# A nanobody against a bacterial mRNA interferase, mutant by mutant

## The starting design and its footprint

The starting design was a 114-residue nanobody (VHH) modelled against a bacterial mRNA interferase. Every structure and every effect on binding described here was computed, not measured.

Target sequence: MKEDWIYKRGDLYYANLNPYFGSEQGGTRPVLVLQNNVGNFFCPTLIVAPLTSKWIKKKEQPTHYALESVPELGLKSVVLLEQIKTIDKRRVLSYIGRVSREEMRAIDDALQVSLDIHIPEEMEAP

Starting nanobody: QVQLQESGGGLVQAGGSLRLSCAASGSTFSNTLMGWYRQAPGKQREFVAISYLSGTKYAGSVKGRFTISRDNAKNTVYLQMNSLEPEDTAVYYCNVDPRNEEYWGQGTQVTVSA

Structure prediction before any mutation:
């Protein structure tokens, strides 16, 4: 990425996740930026979830989300919210697109399940 | 509803200065990213500067010439633009993200003549 590139929450990038171990999602693959935008501006790292196009429908998991709002992916892909990780920004290879606001809200629900986080509704108000 | 009101654009000669303002309303902004992007004709919108609490970040092309500041009591972010160059000619957009929801101003034109 060029020097002044700005990363935003909801962006999709191709990233190099090598080396990896065991059941980790590795290789060059799409990743979704989940880090808040303060972190995206000021940190040398990103918090991301990997995508896979090799998913099993009948093993539905509440931590998976099938993306529909980014046609630039080319293949139907699932975000794996149980496999979040921190990567250095230098692992990022190219920009793909941005997930819609509506889908990011559903992804947030899956992320909360993955991390066992409970947010009271009055804290979500205006 | 979040509303942004930009002001301060105009025509200025190279070497001159302008100060942009963006007044935000309709949310709490004290712990919000507030900043500026710009778009020149035929180019993609590009980052200029961002402010969060006491932290700031600048694009390399404006570092040392532009200063971002904010007044939390007025929910207002400013961009002081000094030593302006013709390459700074663009529409400047205010950008804020209260509660992780991004909002853009309508833009204010800055034109720097030789």
């Amino acid at each position: 990425m060029k020097e002044d590139w700005i990363y935003k929450r909801g962006d999709l990038y191709y990233a190099n996740l090598n080396p990896y171990f065991g059941s980790e999602q590795g290789g060059t693959r799409p990743v979704l930026v989940l880090q808040n935008n303060v972190g995206n501006f000021f940190c040398p790292t990103l918090i991301v979830a990997p995508l896979t196009s090799k998913w099993i429908k009948k093993k539905e998991q509440p931590t998976h989300y099938a993306l529909e709002s980014v046609p630039e992916l080319g293949l139907k892909s699932v975000v794996l919210l149980e496999q979040i990780k921190t990567i250095d920004k230098r692992r990022v290879l190219s920009y793909i697109g941005r997930v819609s606001r509506e889908e990011m809200r559903a992804i947030d629900d899956a992320l909360q399940v993955s991390l066992d986080i409970h947010i009271p509704e009055e804290m979500e108000a205006p | 509803q979040v509303q942004l009101q930009e002001s301060g654009g105009g025509l200025v000669q190279a070497g001159g200065s302008l100060r942009l303002s963006c007044a935000a309303s309709g949310s709490t902004f004290s712990n919000t990213l507030m900043g500026w992007y710009r778009q020149a004709p035929g180019k993609q919108r590009e980052f200029v500067a961002i402010s969060y609490l006491s932290g700031t970040k600048y694009a390399g092309s404006v570092k040392g010439r532009f200063t971002i500041s904010r007044d939390n009591a007025k929910n207002t972010v400013y961009l002081q633009m000094n030593s302006l160059e013709p390459e700074d000619t663009a529409v400047y957009y205010c950008n804020v993200d209260p509660r992780n929801e991004e909002y853009w101003g309508q833009g204010t034109q800055v034109t720097v003549s030789a």

Residues were numbered sequentially along each chain, without an antibody numbering scheme.

The nanobody sat on a target helix carrying Asn37, Val38, Phe41 and Phe42. Leu33 in CDR1 lay against the first three. From CDR2, Ile50 touched Phe41, Tyr52 covered Val38 and Phe42, and Lys57 both leaned on Phe41 and hydrogen-bonded to its backbone, close to the like charge of target Lys89.

In the nanobody framework, Phe47 met target Ile6 and Phe41, Tyr37 hydrogen-bonded to target Lys8, and the Gly60 backbone bonded to target Asp4. CDR3 supplied acidic residues. Its Glu101 lay along target Arg101 in a salt bridge, while its Glu102 paired with target Lys8 and Arg98 and made a backbone hydrogen bond to Arg101.

Each mutant was built from, and compared with, the best design so far, called the parent.

## CDR2 and the aromatic face of the helix

The first mutant, Y52M+R99K, replaced the CDR2 tyrosine over target Val38 and Phe42 and a CDR3 arginine that only grazed target Ala125. The pair was predicted to be deleterious and was dropped. The mutant could not be placed reliably on the target, so its contacts were unknown. Losing a flat ring on a hydrophobic surface was a plausible cost, but neither mutation could be singled out.

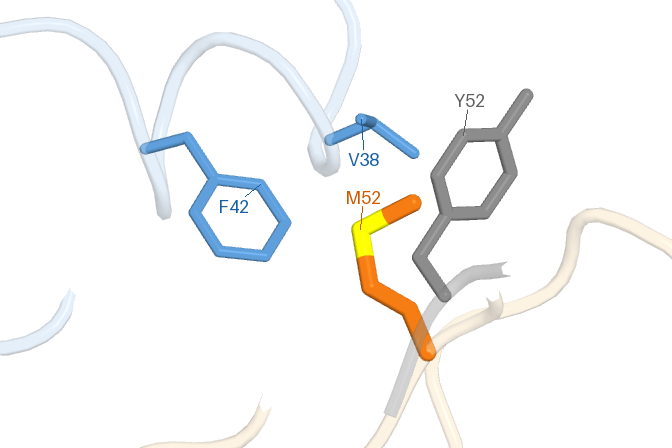
Y52M beside target Val38 and Phe42, with the old side chain in gray, the new one in orange and target residues in blue. Here and below, any dashes link polar atoms that lie close in one sampled model; some don't hold up in repeat predictions, and the text doesn't count them.

G55L put a side chain on a CDR2 glycine that had only brushed target Phe42. It was predicted to be beneficial, and this mutant became the parent. Leu55 rested on Phe42, although binder Lys57 no longer leaned on Phe41. A medium-sized aliphatic group can shield an exposed aromatic ring from water, which probably accounted for the gain.

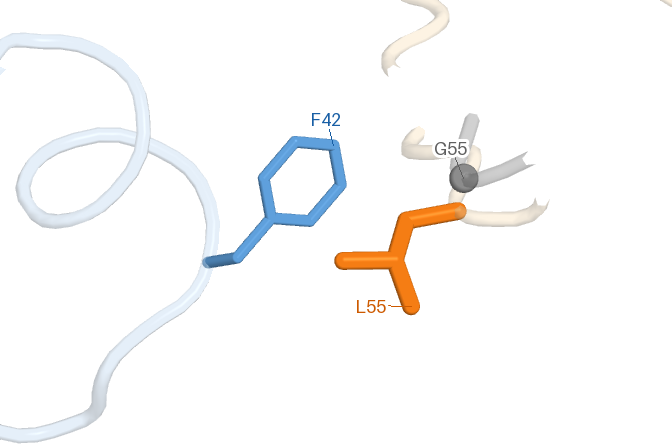
G55L beside target Phe42.

## CDR1 and CDR2 outside the contact surface

F29I exchanged a CDR1 phenylalanine that had no lasting contact with the target. The prediction was deleterious, so the parent stayed. Ile29 made no stable contact either, and binder Asn100 gained a hydrogen bond to target Asn37, so the contacts did not explain the result. A phenylalanine here often packs into the nanobody's own core, and it may have supported the shape of CDR1.

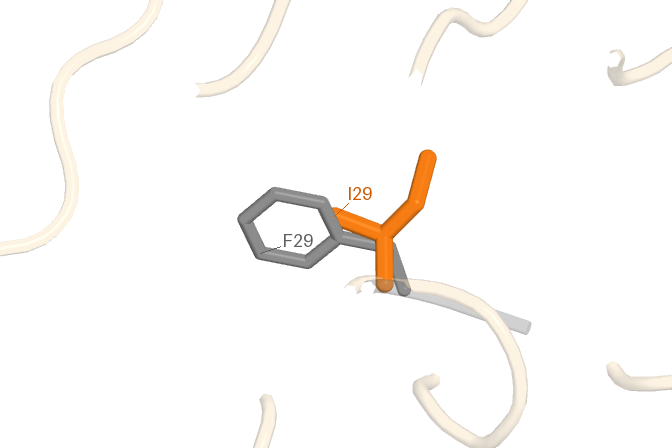
F29I, with no target residue near enough to draw.

In L53K, a positive charge replaced a CDR2 leucine that also lacked a steady partner on the target. This mutation was predicted to be neutral and was not kept. Lys53 found no partner, which suggested that the position faced solvent and could accept either side chain.

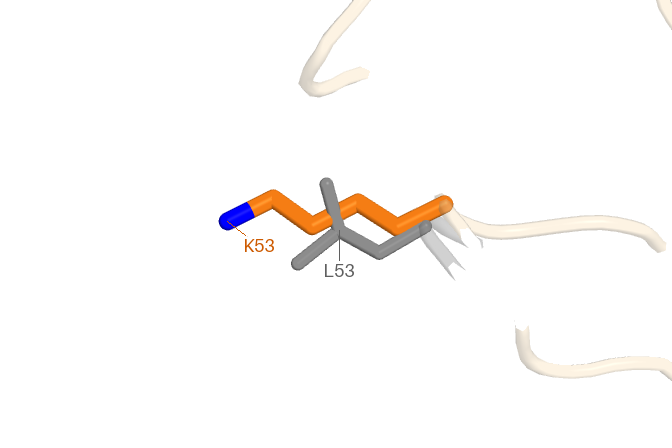
L53K, with no target residue within drawing range.

## The polar patch at target Asn37 and Lys8

D97T altered a CDR3 aspartate that, in the parent, hydrogen-bonded to target Asn37. It came out as deleterious in the prediction and was set aside. Thr97 held no stable contact with the target. Threonine can form hydrogen bonds, but its short, uncharged side chain apparently could not stand in for a carboxylate facing the Asn37 amide.

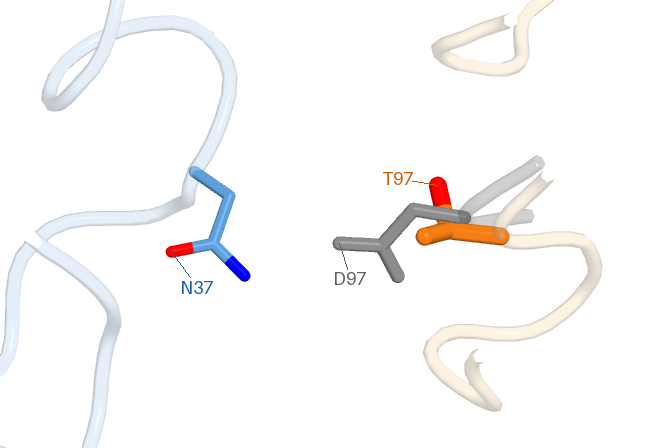
D97T beside target Asn37.

L33I+D97G removed the same aspartate side chain and swapped the CDR1 leucine on target Asn37, Val38 and Phe41 for its isomer. Together they were predicted to be deleterious, leaving the parent in place. Ile33 kept the leucine's partners, but Gly97 lost the bond to Asn37. Binder Glu102 settled against target Lys8, while binder Phe47 and Glu101 lost their packing on target Phe41 and Arg101, respectively. Given D97T, the missing aspartate was a likely contributor, though L33I was never tested alone.

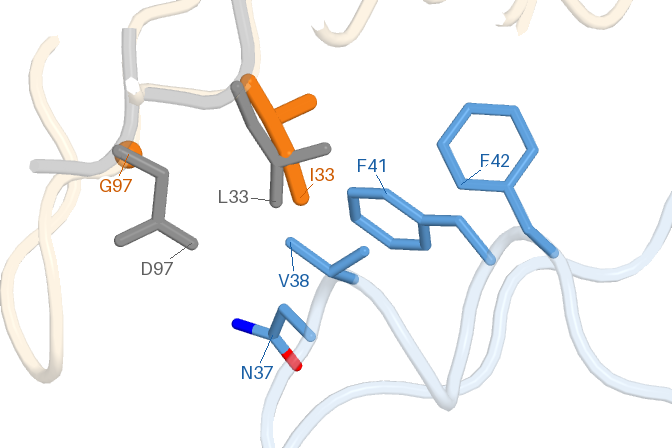
L33I+D97G with target Asn37, Val38, Phe41 and Phe42.

E102D shortened the CDR3 glutamate that formed a salt bridge with target Lys8 in the parent. The predicted effect was neutral, and the parent was retained. Asp102 preserved the bridge, binder Asp97 also paired with Lys8, and binder Asn100 hydrogen-bonded to target Asn37. These added contacts brought no clear advantage. At position 102, charge seemed to matter more than reach.

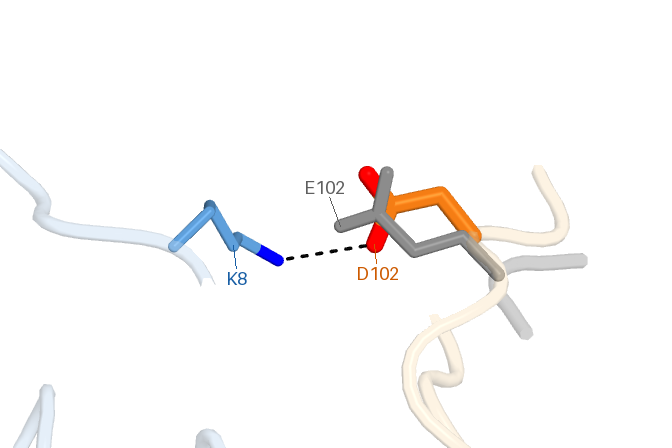
E102D beside target Lys8.

## CDR2 around target Phe41 and Phe42

L55F+T56M enlarged two CDR2 neighbours, the leucine on target Phe42 and a threonine that just skimmed that ring. This mutant was predicted to be strongly deleterious and was discarded. Phe55 still lay on Phe42 and Met56 remained marginal, while across the interface binder Glu101 lost its packing on target Arg101. The local contacts did not explain so large a drop. The combined bulk may have shifted how the nanobody sat.

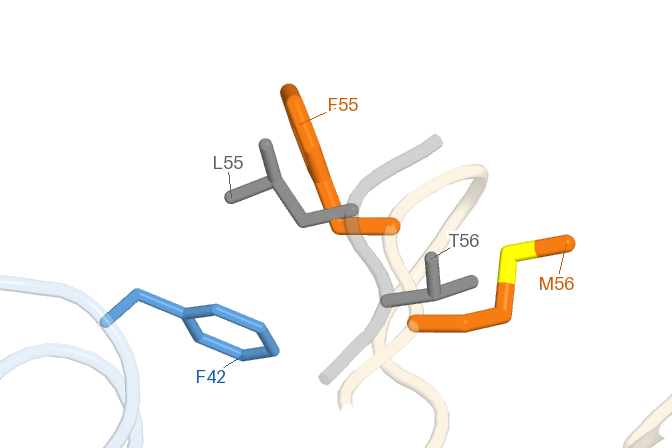
L55F+T56M beside target Phe42.

Y52F+K57W took the hydroxyl from the tyrosine over target Val38 and Phe42 and put tryptophan in place of the lysine bonded to the Phe41 backbone. A strongly deleterious effect was predicted, and neither mutation was kept. No dependable model of the complex emerged. Removing the charge near target Lys89 was evidently not enough to help this pair. The bulky indole may have disrupted the backbone bond, but a role for the lost hydroxyl could not be excluded.

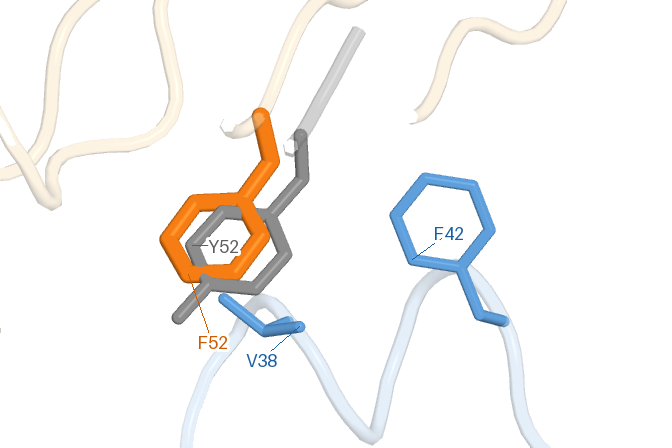
The Y52F mutation with target Val38 and Phe42.

## Across the CDR3 and CDR2 contacts

N100L+E102D combined the shorter acid at the Lys8 salt bridge with a leucine in place of CDR3 Asn100, which lightly touched target Arg9, Asn36 and Asn37. The combination was predicted to be strongly deleterious, so the parent stood. Leu100 lay against Arg9, and Asp102 kept its bridge and made a backbone hydrogen bond to target Arg101, but binder Glu101 no longer packed against that arginine. Because E102D alone had been neutral, suspicion fell on the leucine, a nonpolar side chain among charged and amide groups.

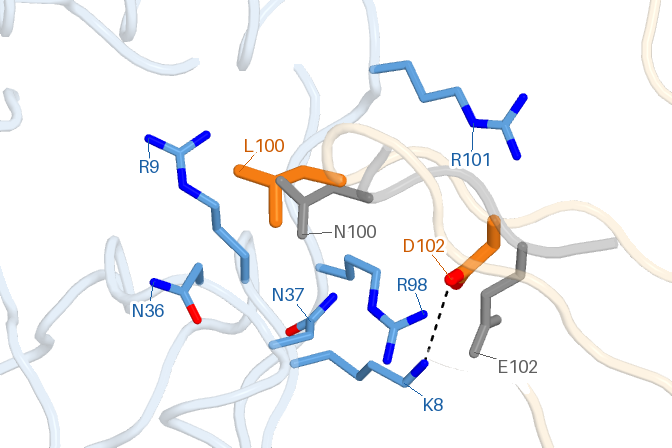
N100L+E102D with target Lys8, Arg9, Asn36, Asn37, Arg98 and Arg101.

Back in CDR2, Y52A+T56R cut the tyrosine on target Val38 and Phe42 down to a methyl group and replaced the threonine at the edge of Phe42 with arginine. Predicted to be strongly deleterious, the mutant was dropped. Ala52 reached Val38 but not Phe42, and Arg56 hardly met the target. Uncovering part of the hydrophobic patch was a reasonable explanation, although the new charge could also have contributed.

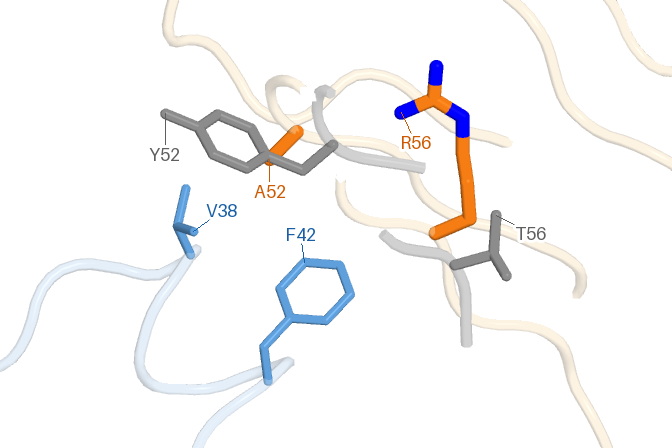
Y52A+T56R with target Val38 and Phe42.

P98K+E102D replaced a CDR3 proline that had no steady target contact and again shortened the glutamate paired with target Lys8. The pair was predicted to be beneficial, and both mutations joined G55L in the new parent. Lys98 did not engage the target, and Asp102 kept its salt bridge. Binder Asp97 gained a bridge to Lys8 and packed against target Asn37, to which binder Asn100 now hydrogen-bonded.

The comparison with E102D alone pointed to P98K, at least alongside Asp102. Most of the new contacts had also appeared in that neutral mutant, however, so they explained little of the gain. Proline restricts the backbone, and replacing it may have let CDR3 settle with less strain.

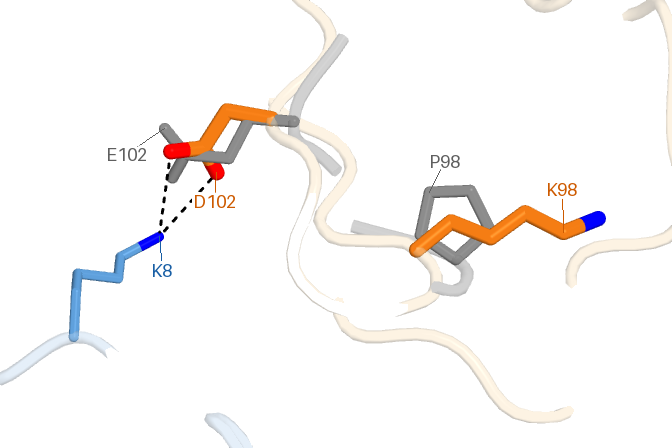
P98K+E102D with target Lys8.

L55Q+K57V changed two CDR2 residues that both rested on target Phe42 in this parent, with Lys57 also bonded to the Phe41 backbone. The predicted outcome was strongly deleterious, and the parent was unchanged. Gln55 and Val57 still touched Phe42, but the backbone bond was gone and binder Ile50 lost its contact with Phe42. Binder Asn100 also moved its hydrogen bond to the backbone of target Asn37. Valine has no side-chain donor and glutamine is a more polar cover for a ring than leucine, so either mutation could have been costly.

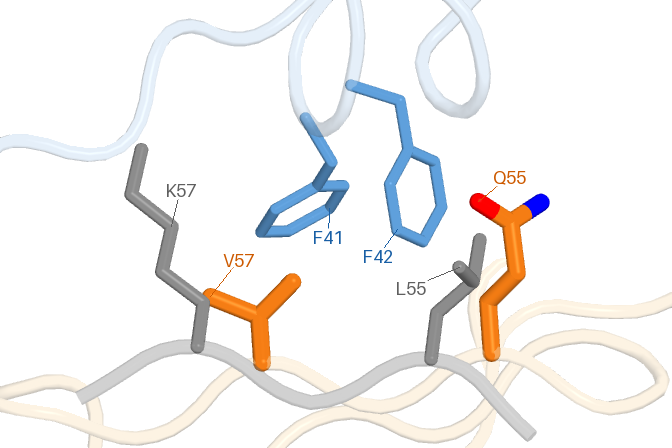
L55Q+K57V with target Phe41 and Phe42.

Y58H+N100F replaced a CDR2 tyrosine in glancing contact with target Asp4 and the CDR3 asparagine that now lay on target Arg9 and bonded to Asn37. These mutations were predicted to be deleterious together and were not carried forward. His58 had no stable contact. Phe100 stayed on Arg9 and made a backbone hydrogen bond to target Arg101, but its ring could not bond to Asn37. That loss fitted the earlier leucine result, although Y58H may have shared the cost.

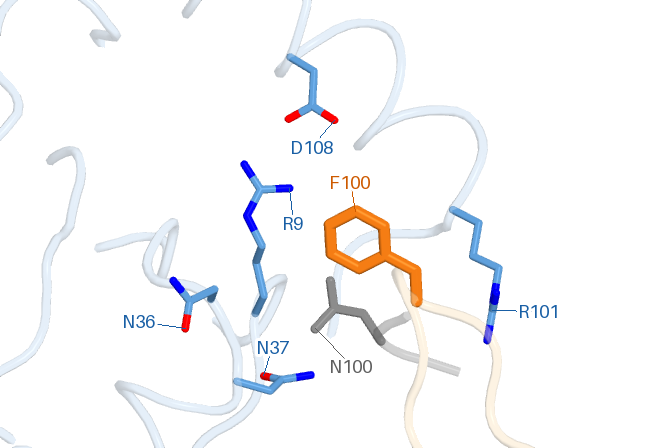
The N100F mutation with target Arg9, Asn36, Asn37, Arg101 and Asp108.

## The tip of CDR3

N100Y changed only the asparagine that touched target Arg9 and Asn37. It was predicted to be deleterious, and Asn100 was kept. Tyr100 took different partners, lying against target Arg105 and hydrogen-bonding to target Asp108. Meanwhile binder Glu101 lost both its packing and its salt bridge with target Arg101. The new contacts apparently did not repay those given up. With the leucine and phenylalanine mutants, this suggested that the site suited a small polar side chain.

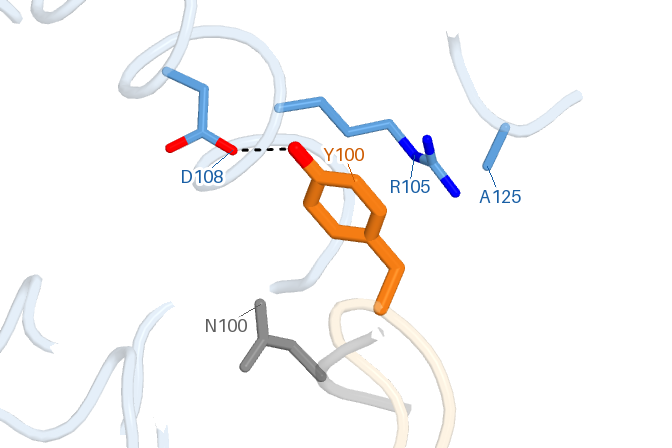
N100Y with target Arg105, Asp108 and Ala125, the parent nanobody being laid onto the mutant's pose.

R99P put proline in place of a CDR3 arginine that had no persistent target contact in the parent. The mutation was predicted to be deleterious and was left out. Pro99 made no steady contact itself, but binder Asn100 lost hold of target Arg9 and Asn37, and binder Glu101 stopped packing against target Arg101. The constrained backbone probably moved these neighbours out of position.

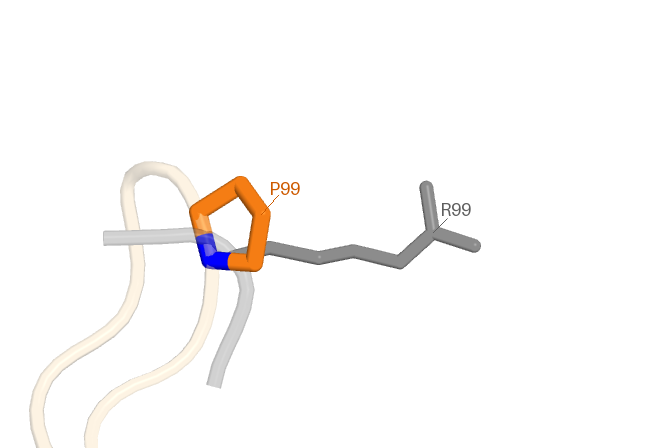
R99P, with no target residue close enough to show.

## The interface as a whole

The best design was G55L+P98K+E102D. Together these mutations were predicted to be strongly beneficial relative to the start, although the modelled interface carried only moderate confidence.

Final nanobody: QVQLQESGGGLVQAGGSLRLSCAASGSTFSNTLMGWYRQAPGKQREFVAISYLSLTKYAGSVKGRFTISRDNAKNTVYLQMNSLEPEDTAVYYCNVDKRNEDYWGQGTQVTVSA

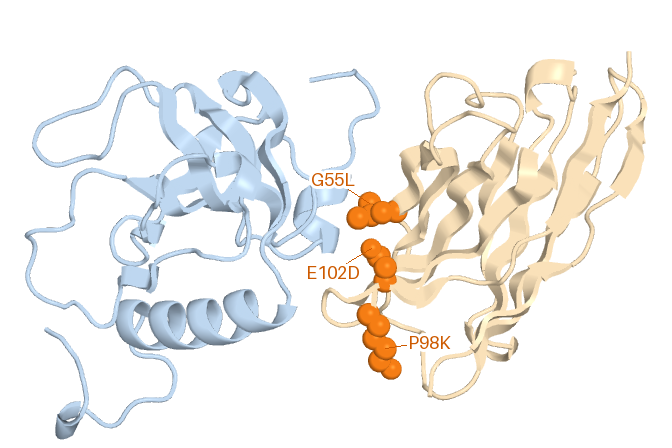
The whole final complex, with the target in pale blue, the nanobody in pale orange and the side chains from G55L+P98K+E102D as orange spheres.

The predictions favored a hydrophobic cover over target Val38, Phe41 and Phe42, made of binder Leu33, Phe47, Ile50, Tyr52 and a medium-sized aliphatic residue, Leu55. Beside it, binder Lys57 donated a hydrogen bond to the Phe41 backbone despite the nearby positive charge, and the Gly60 backbone held target Asp4.

In CDR3 they favored acidic and small polar groups: Asp97 for target Lys8 and Asn37, Asn100 for target Arg9 and Asn37, Glu101 for target Arg101, and an acid at 102 for Lys8. Lysine was preferred to proline at 98 when paired with Asp102.

They disfavored losing the binder's Asp97 carboxylate, placing large or nonpolar residues at 100, introducing proline at 99 and trading Phe29 for isoleucine. Replacing Tyr52 or Lys57, crowding positions 55 and 56, or making 55 polar also looked unfavorable, though that evidence came only from double mutants.